The target was a glutaredoxin family protein from a Spirochaetota bacterium.

Target sequence: MIENITFTYRDGSHDAGNVTVYALSTCGHCKRALNFLDSNSVKYRFVYVDLLPSEEKNKLKDYLVQKSNMYVAFPFLVIDDNTFFTGFIEEEWRRMLKLEK

Starting nanobody, numbered sequentially along the chain: QVQLQESGGGLVQAGGSLRLSCAASGNIFGIYFMGWYRQAPGKEREFVAGIFFNGGTDYADSVKGRFTISRDNAKNTVYLQMNSLKPEDTAVYYCAVEAPTGDDFFDAEEYWGQGTQVTVSS

Folding the sequences together gives this model.
């Protein structure tokens, strides 16, 4: 379960729900996704999964695959524990986060 | 486990076009993302364009409408068609892929090419 994971929280004026991003710390397109959220003032939380201890990483793997029923790759976007998207495609993220085109 | 071979760089006049290629070999199953970054002298490496295995594409604002990324799955090759080139596009262009080191992406790594020089003269 994810309750033991320490997330980094970013405040913002745009509240699109419970926005969570799972990312890799060495991944350029993950950083691009986080910069996109910051630039649009989106309120969100994130974690670099590659920096987690192995036990937490393994529990997170099982949780994300089971919950989403998807092929999980990064960045992985979750909104309100019921909307999932693999990868960063700006137009798709704008749509799901209800941001202006 | 993944080797990248870039080609297609060179010298071109402003307004011209180039097509970059990056062929992936080795353990290529599970490549989720293929993309291009560039680095000009004295600047940080910046994202240019990327393509995901589901066909989705993303572009930096500075290249939208001028550059097109595409993928040939039969050749495991990503292409960057660069049109209407400007002197500001002068940089070393790097291919990058994200691929798992095991059976899932939680142990994935980003693999980088050696870079190819693109020079756009005025």
């Amino acid at each position: 379960m994810i309750e033991n994971i320490t997330f980094t929280y970013r405040d913002g004026s745009h509240d699109a729900g419970n926005v969570t991003v799972y990312a890799l710390s060495t991944c350029g397109h993950c950083k691009r996704a986080l910069n996109f959220l910051d630039s649009n003032s989106v309120k969100y939380r994130f974690v670099y999964v590659d920096l987690l201890p192995s036990e937490e990483k393994n529990k997170l793997k099982d949780y994300l695959v089971q919950k989403s029923n998807m092929y999980v790759a990064f960045p992985f976007l979750v909104i309100d524990d019921n909307t999932f998207f693999t990868g960063f495609i700006e137009e798709e993220w704008r749509r799901m986060l209800k941001l202006e085109k | 486990q993944v080797q990248l071979q870039e080609s297609g760089g060179g010298l071109v006049q402003a307004g011209g076009s180039l097509r970059l290629s990056c062929a992936a070999s080795g353990n290529i199953f599970g490549i989720y993302f293929m993309g291009w970054y560039r680095q000009a002298p004295g600047k940080e490496r910046e994202f240019v364009a990327g393509i995901f295995f589901n066909g989705g594409t993303d572009y930096a604002d500075s290249v939208k409408g001028r550059f097109t990324i595409s993928r040939d799955n039969a050749k495991n090759t990503v292409y960057l068609q660069m049109n209407s080139l400007k002197p500001e596009d002068t940089a070393v262009y790097y291919c990058a892929v994200e691929a798992p080191t095991g059976d899932d992406f939680f142990d994935a790594e980003e693999y980088w090419g050696q870079g190819t020089q693109v020079t756009v003269s005025s």

All structures and effects were computed, and none was measured in an experiment.

The first step was Phe52Tyr in the binder's CDR2, where the phenylalanine lay against the target's His29, Gly87 and Phe88. The variant was predicted to bind more tightly and became the parent. Tyrosine kept that packing and added hydrogen bonds to His29 and the Phe88 backbone, so the hydroxyl probably helped by reaching polar partners beside the ring.

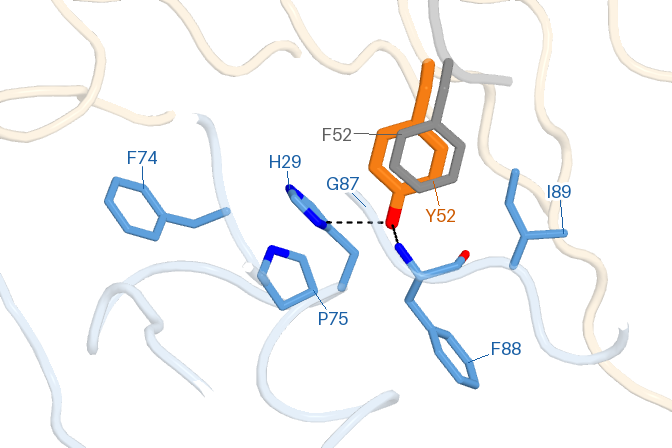
Phe52Tyr near target His29, Gly87 and Phe88, with the old side chain gray, the new one orange and target residues blue. Here and below, any dashes link polar atoms that lie close in one sampled model; a bond that most other predictions lack is treated as absent in the text.

Next came Thr57Ala, at a CDR2 residue that only grazed target Ile89. It ranked higher and was kept. Alanine made no more contact, but the binder's Asp58 shifted its packing from target Phe88 to Ile89 and gained a hydrogen bond to the Glu90 backbone. The smaller side chain may have let its neighbor settle.

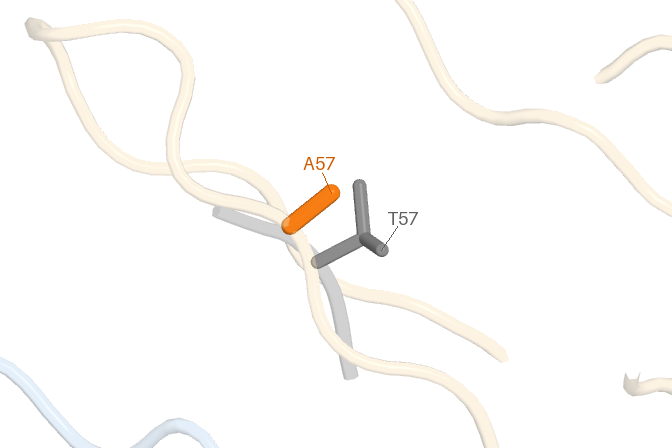
Thr57Ala, with no target residue close enough to be drawn.

Asp58Glu/Glu98Arg/Asp107Ala changed three acidic binder residues. Besides its Ile89 and Glu90 contacts, Asp58 had a salt bridge to target Arg32. In CDR3, Glu98 touched target Cys27 and hydrogen-bonded to His29, while Asp107 paired with target Lys57. The combination ranked far lower, and no reliable binding pose emerged. Removing negative charge opposite basic target residues was a plausible cause, though no single substitution could be blamed.

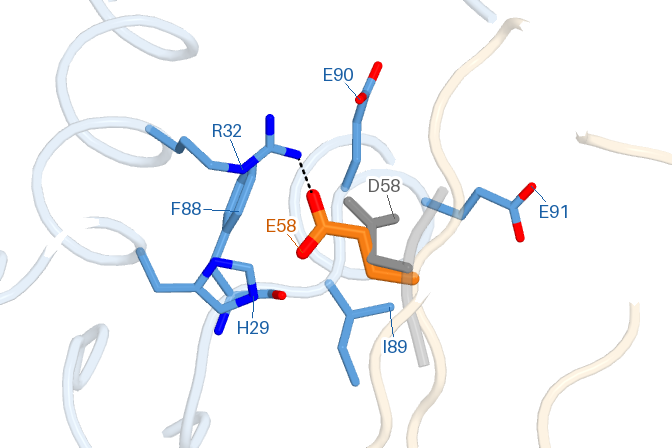
Asp58Glu with target Arg32, Ile89 and Glu90.

Phe33Tyr/Glu98Val altered two residues that contacted target His29, one from CDR1 and one from CDR3. The pair was predicted to improve binding and was carried forward. Both new side chains rested on His29, although its hydrogen bonds to binder positions 52 and 98 disappeared. The binder's Tyr32 left target Thr86 and picked up Leu24, Val72 and Phe74. This extra hydrophobic packing may have outweighed the losses.

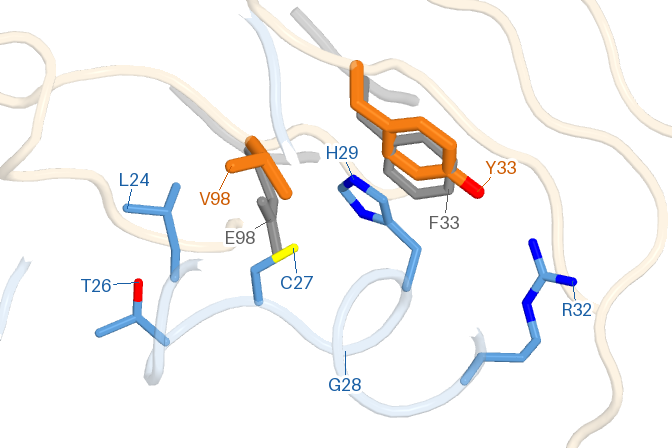
Phe33Tyr and Glu98Val around target Cys27 and His29.

Phe106Leu replaced a CDR3 ring nestled among target Val49, Lys57, Leu60, Lys61, Leu64 and Phe74. The substitution was predicted to be harmless but no help, and the parent stayed. Leucine no longer reached Leu60 or Leu64 but held the rest, suggesting that this pocket did not require an aromatic ring.

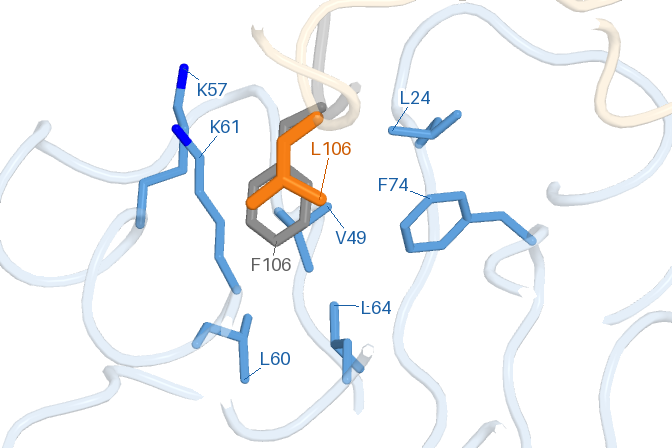
Phe106Leu among target Val49, Lys57, Leu60, Lys61, Leu64 and Phe74.

In Gly30Arg/Val98Glu, the CDR1 glycine had no stable contact, and the valine lay on target His29. The result was inferior by the score and was dropped. Glu98 regained its His29 hydrogen bond and Arg30 leaned on target Tyr71, but the binder's Phe53 lost Tyr71, and its Tyr32 traded target Leu24 and Val72 for other contacts. Disturbed packing around CDR1 may have cost more than the new interactions supplied.

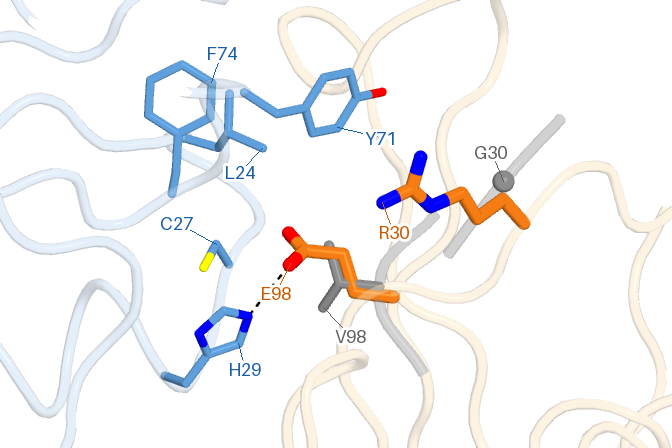
Gly30Arg and Val98Glu with target Cys27, His29 and Tyr71.

Tyr32Gln/Phe53Ile/Phe106Leu exchanged three aromatic binder residues. Tyr32 had covered target Leu24, Val72, Ala73 and Phe74, Phe53 had touched Tyr71, and Phe106 had filled the pocket near Val49. This design was predicted to bind more tightly and became the parent. Gln32 retained Ala73 and Phe74, Ile53 stayed on Tyr71, Leu106 sat as it had when tried alone, and the binder's Asn54 reached target Thr86. Since Phe106Leu had been neutral by itself, the gain probably involved the other substitutions, though the contacts did not clearly explain it.

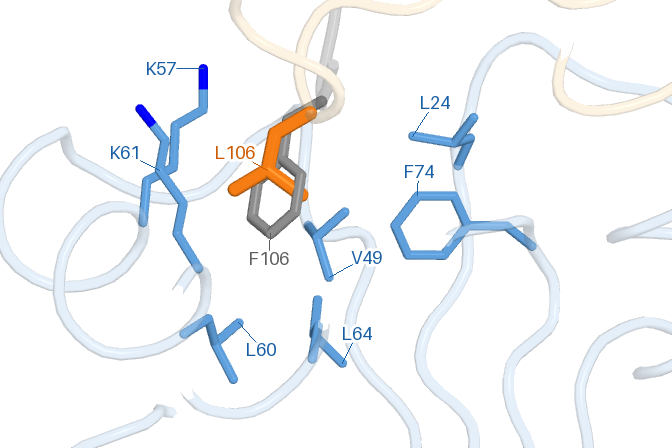
Phe106Leu beside target Val49, Lys57, Lys61 and Phe74.

The following step, Gly56Tyr/Ala57Ile, enlarged two CDR2 residues that merely brushed target Ile89. It was predicted to impair binding and was set aside. Tyr56 packed against target Phe85 and Ile89, while Ile57 added nothing and the binder's Asp58 lost its hydrogen bond to the Glu90 backbone. Bulk here may have displaced Asp58.

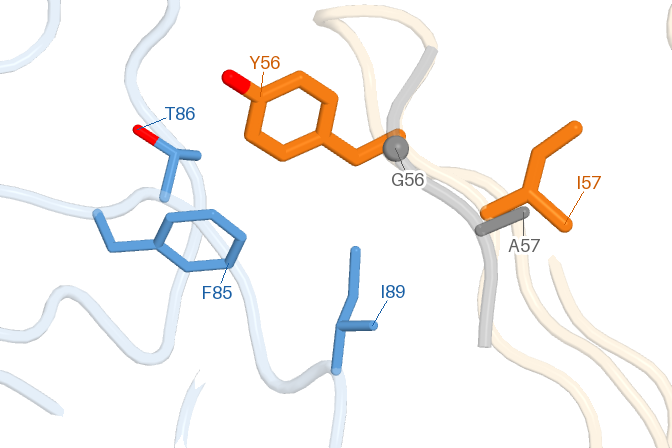
Gly56Tyr and Ala57Ile near target Phe85 and Ile89.

Thr101Ile changed a CDR3 residue with no lasting target contact. The ranking hardly moved, so the parent was retained. Isoleucine found no partner either, which presumably explained the lack of effect.

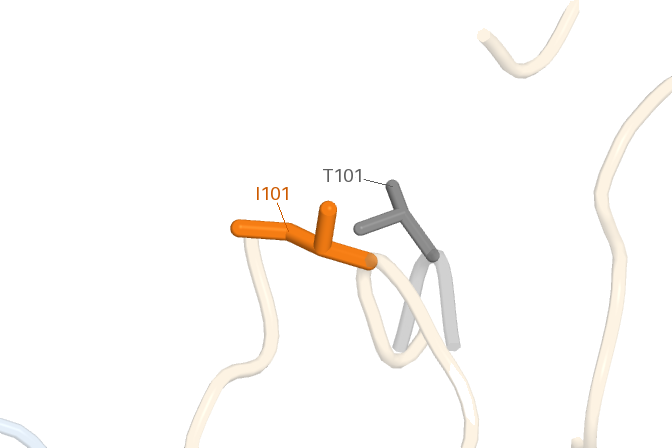
Thr101Ile, with no target residue near enough to be shown.

Ala57Ile/Asp104Leu/Glu109His came next. The binder's Ala57 and Glu109 only skimmed target Ile89 and Thr26, respectively, whereas Asp104 formed a salt bridge with target Lys61. The variant was predicted to bind more weakly and was discarded. Leu104 lay along target Lys57 and Lys61 without pairing with their charges, and Ile57 and His109 remained marginal. Hydrogen bonds from binder Asp58 to target Glu90 and from binder Ala108 to target Thr26 were lost. These polar losses could account for the decline, and the Asp58 bond had now broken in both designs with Ile57.

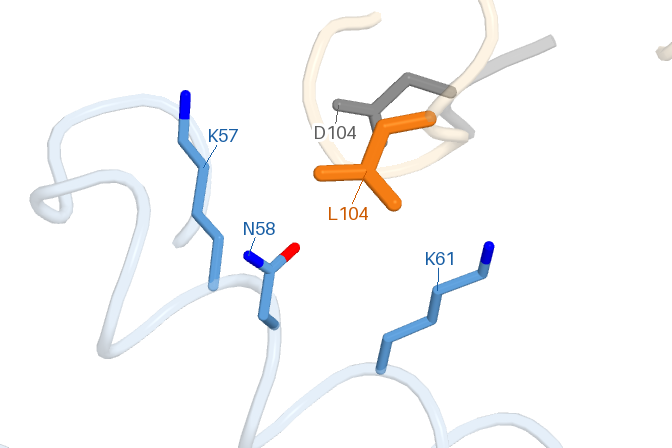
Asp104Leu beside target Lys57 and Lys61.

Ala57Thr/Glu110Ile restored the original threonine at the edge of target Ile89 and replaced a CDR3 glutamate that touched target Cys27 and hydrogen-bonded to the Gly28 backbone. It ranked far lower and was not kept. The nanobody adopted a different pose, with Ile110 on target Gly87, Phe88 and Ile89 and Thr57 out of steady contact. Because earlier designs had held their pose with Thr57, losing the Glu110 anchor seemed the likelier cause.

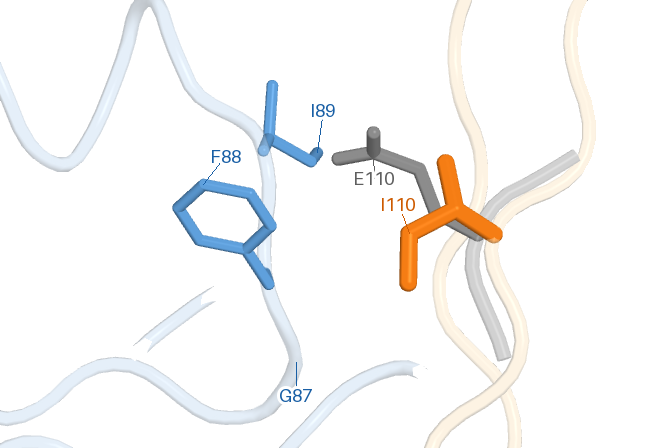
Glu110Ile near target Gly87, Phe88 and Ile89, with the old binder laid onto the new pose.

Val98Glu/Gly102Thr changed the valine on target His29 and a CDR3 glycine with no consistent contact. The pair was superior by the score and became the parent. Glu98 packed on target Cys27 and His29 and now hydrogen-bonded to Thr26. Thr102 made no steady contact, while the binder's Phe105 gained target Phe74 and its Asp107 lost the salt bridge to Lys57. The new bond or a stiffer loop may have helped. Glutamate had also appeared at position 98 in a lower-ranked design, so its value might depend on context.

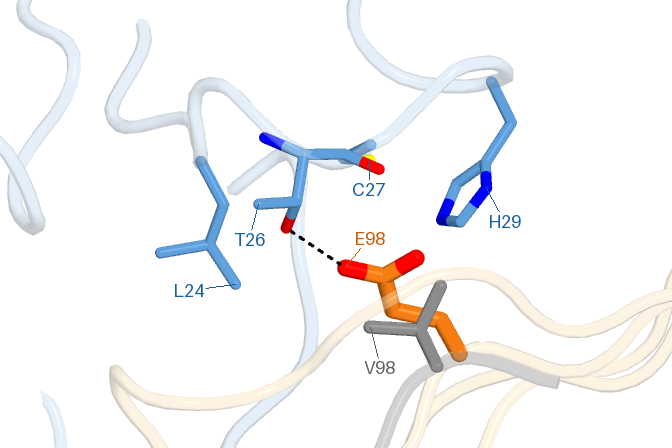
Val98Glu with target Thr26, Cys27 and His29.

Glu109Asp/Glu110Ser shortened two CDR3 side chains, the first barely reaching target Thr26 and the second bonded to the Gly28 backbone. The change was predicted to be harmful, and the parent stood. Asp109 stayed peripheral, and Ser110 bonded to the Thr26 backbone instead. Serine was probably too short to preserve the Gly28 anchor.

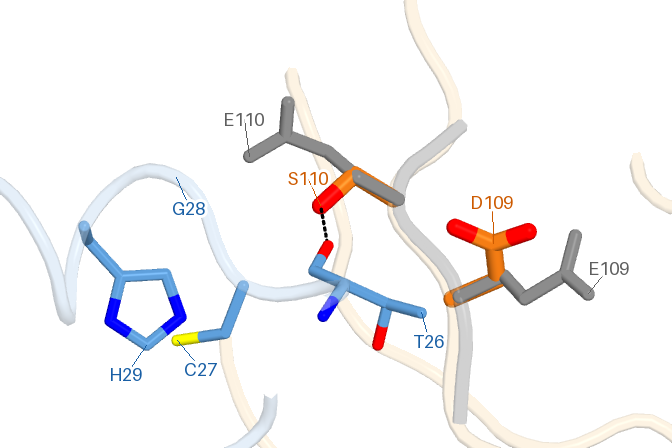
Glu109Asp and Glu110Ser near target Thr26 and Gly28.

Leu106Glu put a charge where leucine had packed against target Val49, Lys57, Lys61 and Phe74. It ranked lower and was dropped. Glutamate stayed on Lys57 and formed a salt bridge with Lys61 but gave up Val49 and Phe74, and the binder's Glu98 lost its bond to target Thr26. The ion pair apparently could not replace hydrophobic burial.

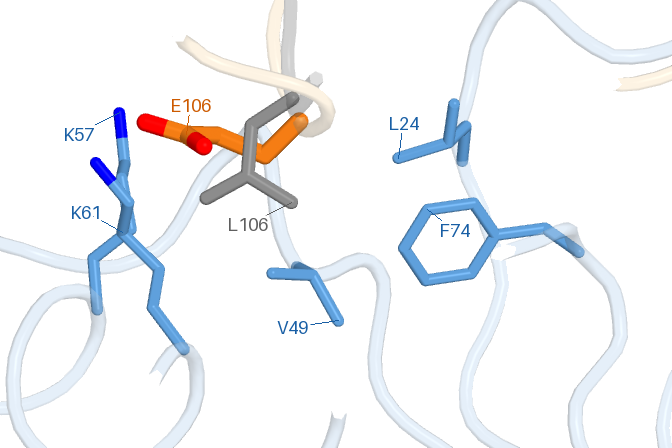
Leu106Glu among target Val49, Lys57, Lys61 and Phe74.

Leu106His placed a polar ring at the same pocket-filling position. Binding was predicted to be weaker, so leucine remained. Histidine touched target Val49, Lys57, Leu60 and Lys61 but not Phe74, and binder Glu98 and Ala108 both lost hydrogen bonds to target Thr26, although Asp107 recovered its salt bridge. As phenylalanine had been tolerated, polarity was a likelier problem than ring shape.

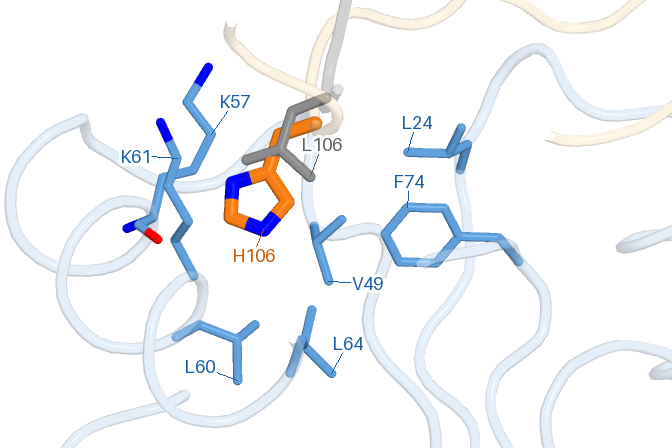
Leu106His among target Val49, Lys57, Leu60, Lys61 and Phe74.

Tyr33Arg/Asp58Asn replaced the binder's ring on target His29 and the aspartate that engaged target Arg32, Ile89 and the Glu90 backbone. The design ranked far lower, had no dependable pose and was abandoned. Adding a positive charge near Arg32 while neutralizing its partner was probably unfavorable, though the two effects could not be separated.

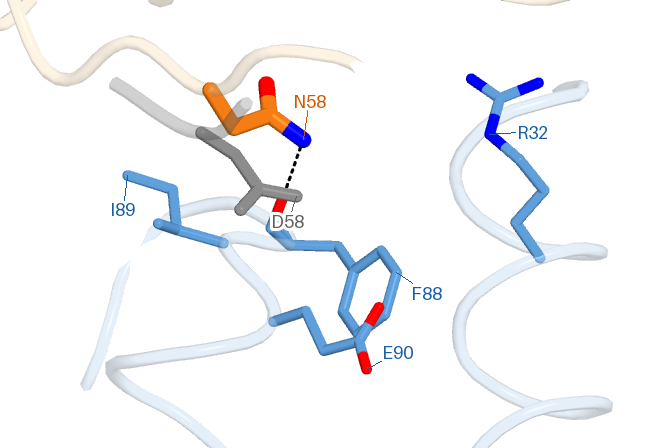
Asp58Asn with target Arg32, Ile89 and Glu90.

The best design was the parent produced by Val98Glu/Gly102Thr. It ranked far higher than the start, had a confidently predicted interface, and carried Tyr32Gln/Phe33Tyr/Phe52Tyr/Phe53Ile/Thr57Ala/Gly102Thr/Phe106Leu, with position 98 back at glutamate.

Final sequence: QVQLQESGGGLVQAGGSLRLSCAASGNIFGIQYMGWYRQAPGKEREFVAGIYINGGADYADSVKGRFTISRDNAKNTVYLQMNSLKPEDTAVYYCAVEAPTTDDFLDAEEYWGQGTQVTVSS

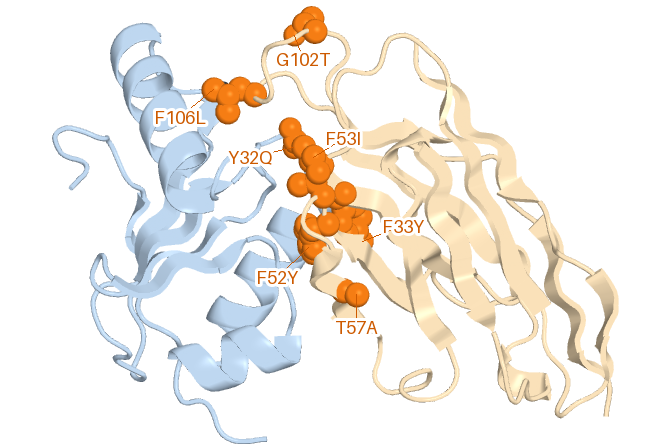
The final complex, with the target pale blue, the binder pale orange and side chains that differ from the start as orange spheres.

Overall, the predictions favored aromatic residues at binder positions 33 and 52 against target His29, especially Tyr52, which also bonded to the Phe88 backbone. They favored leucine or phenylalanine at 106, in the pocket lined by target Val49, Lys57, Lys61 and Phe74, with the binder's Phe105 packed alongside. Smaller residues sufficed at binder positions 32 and 53, facing target Ala73 and Tyr71, and position 98 accepted valine or glutamate.

Around this packing, the higher-ranked designs kept binder Asp58 on target Arg32, Asp104 on Lys61 and Glu110 on the Gly28 backbone, although these were only ever changed alongside other residues. Alanine at binder position 57 appeared to support Asp58. The predictions argued against bulk at 57, polar side chains at 106, and combinations that removed those acidic anchors or placed arginine next to the target's His29 and Arg32.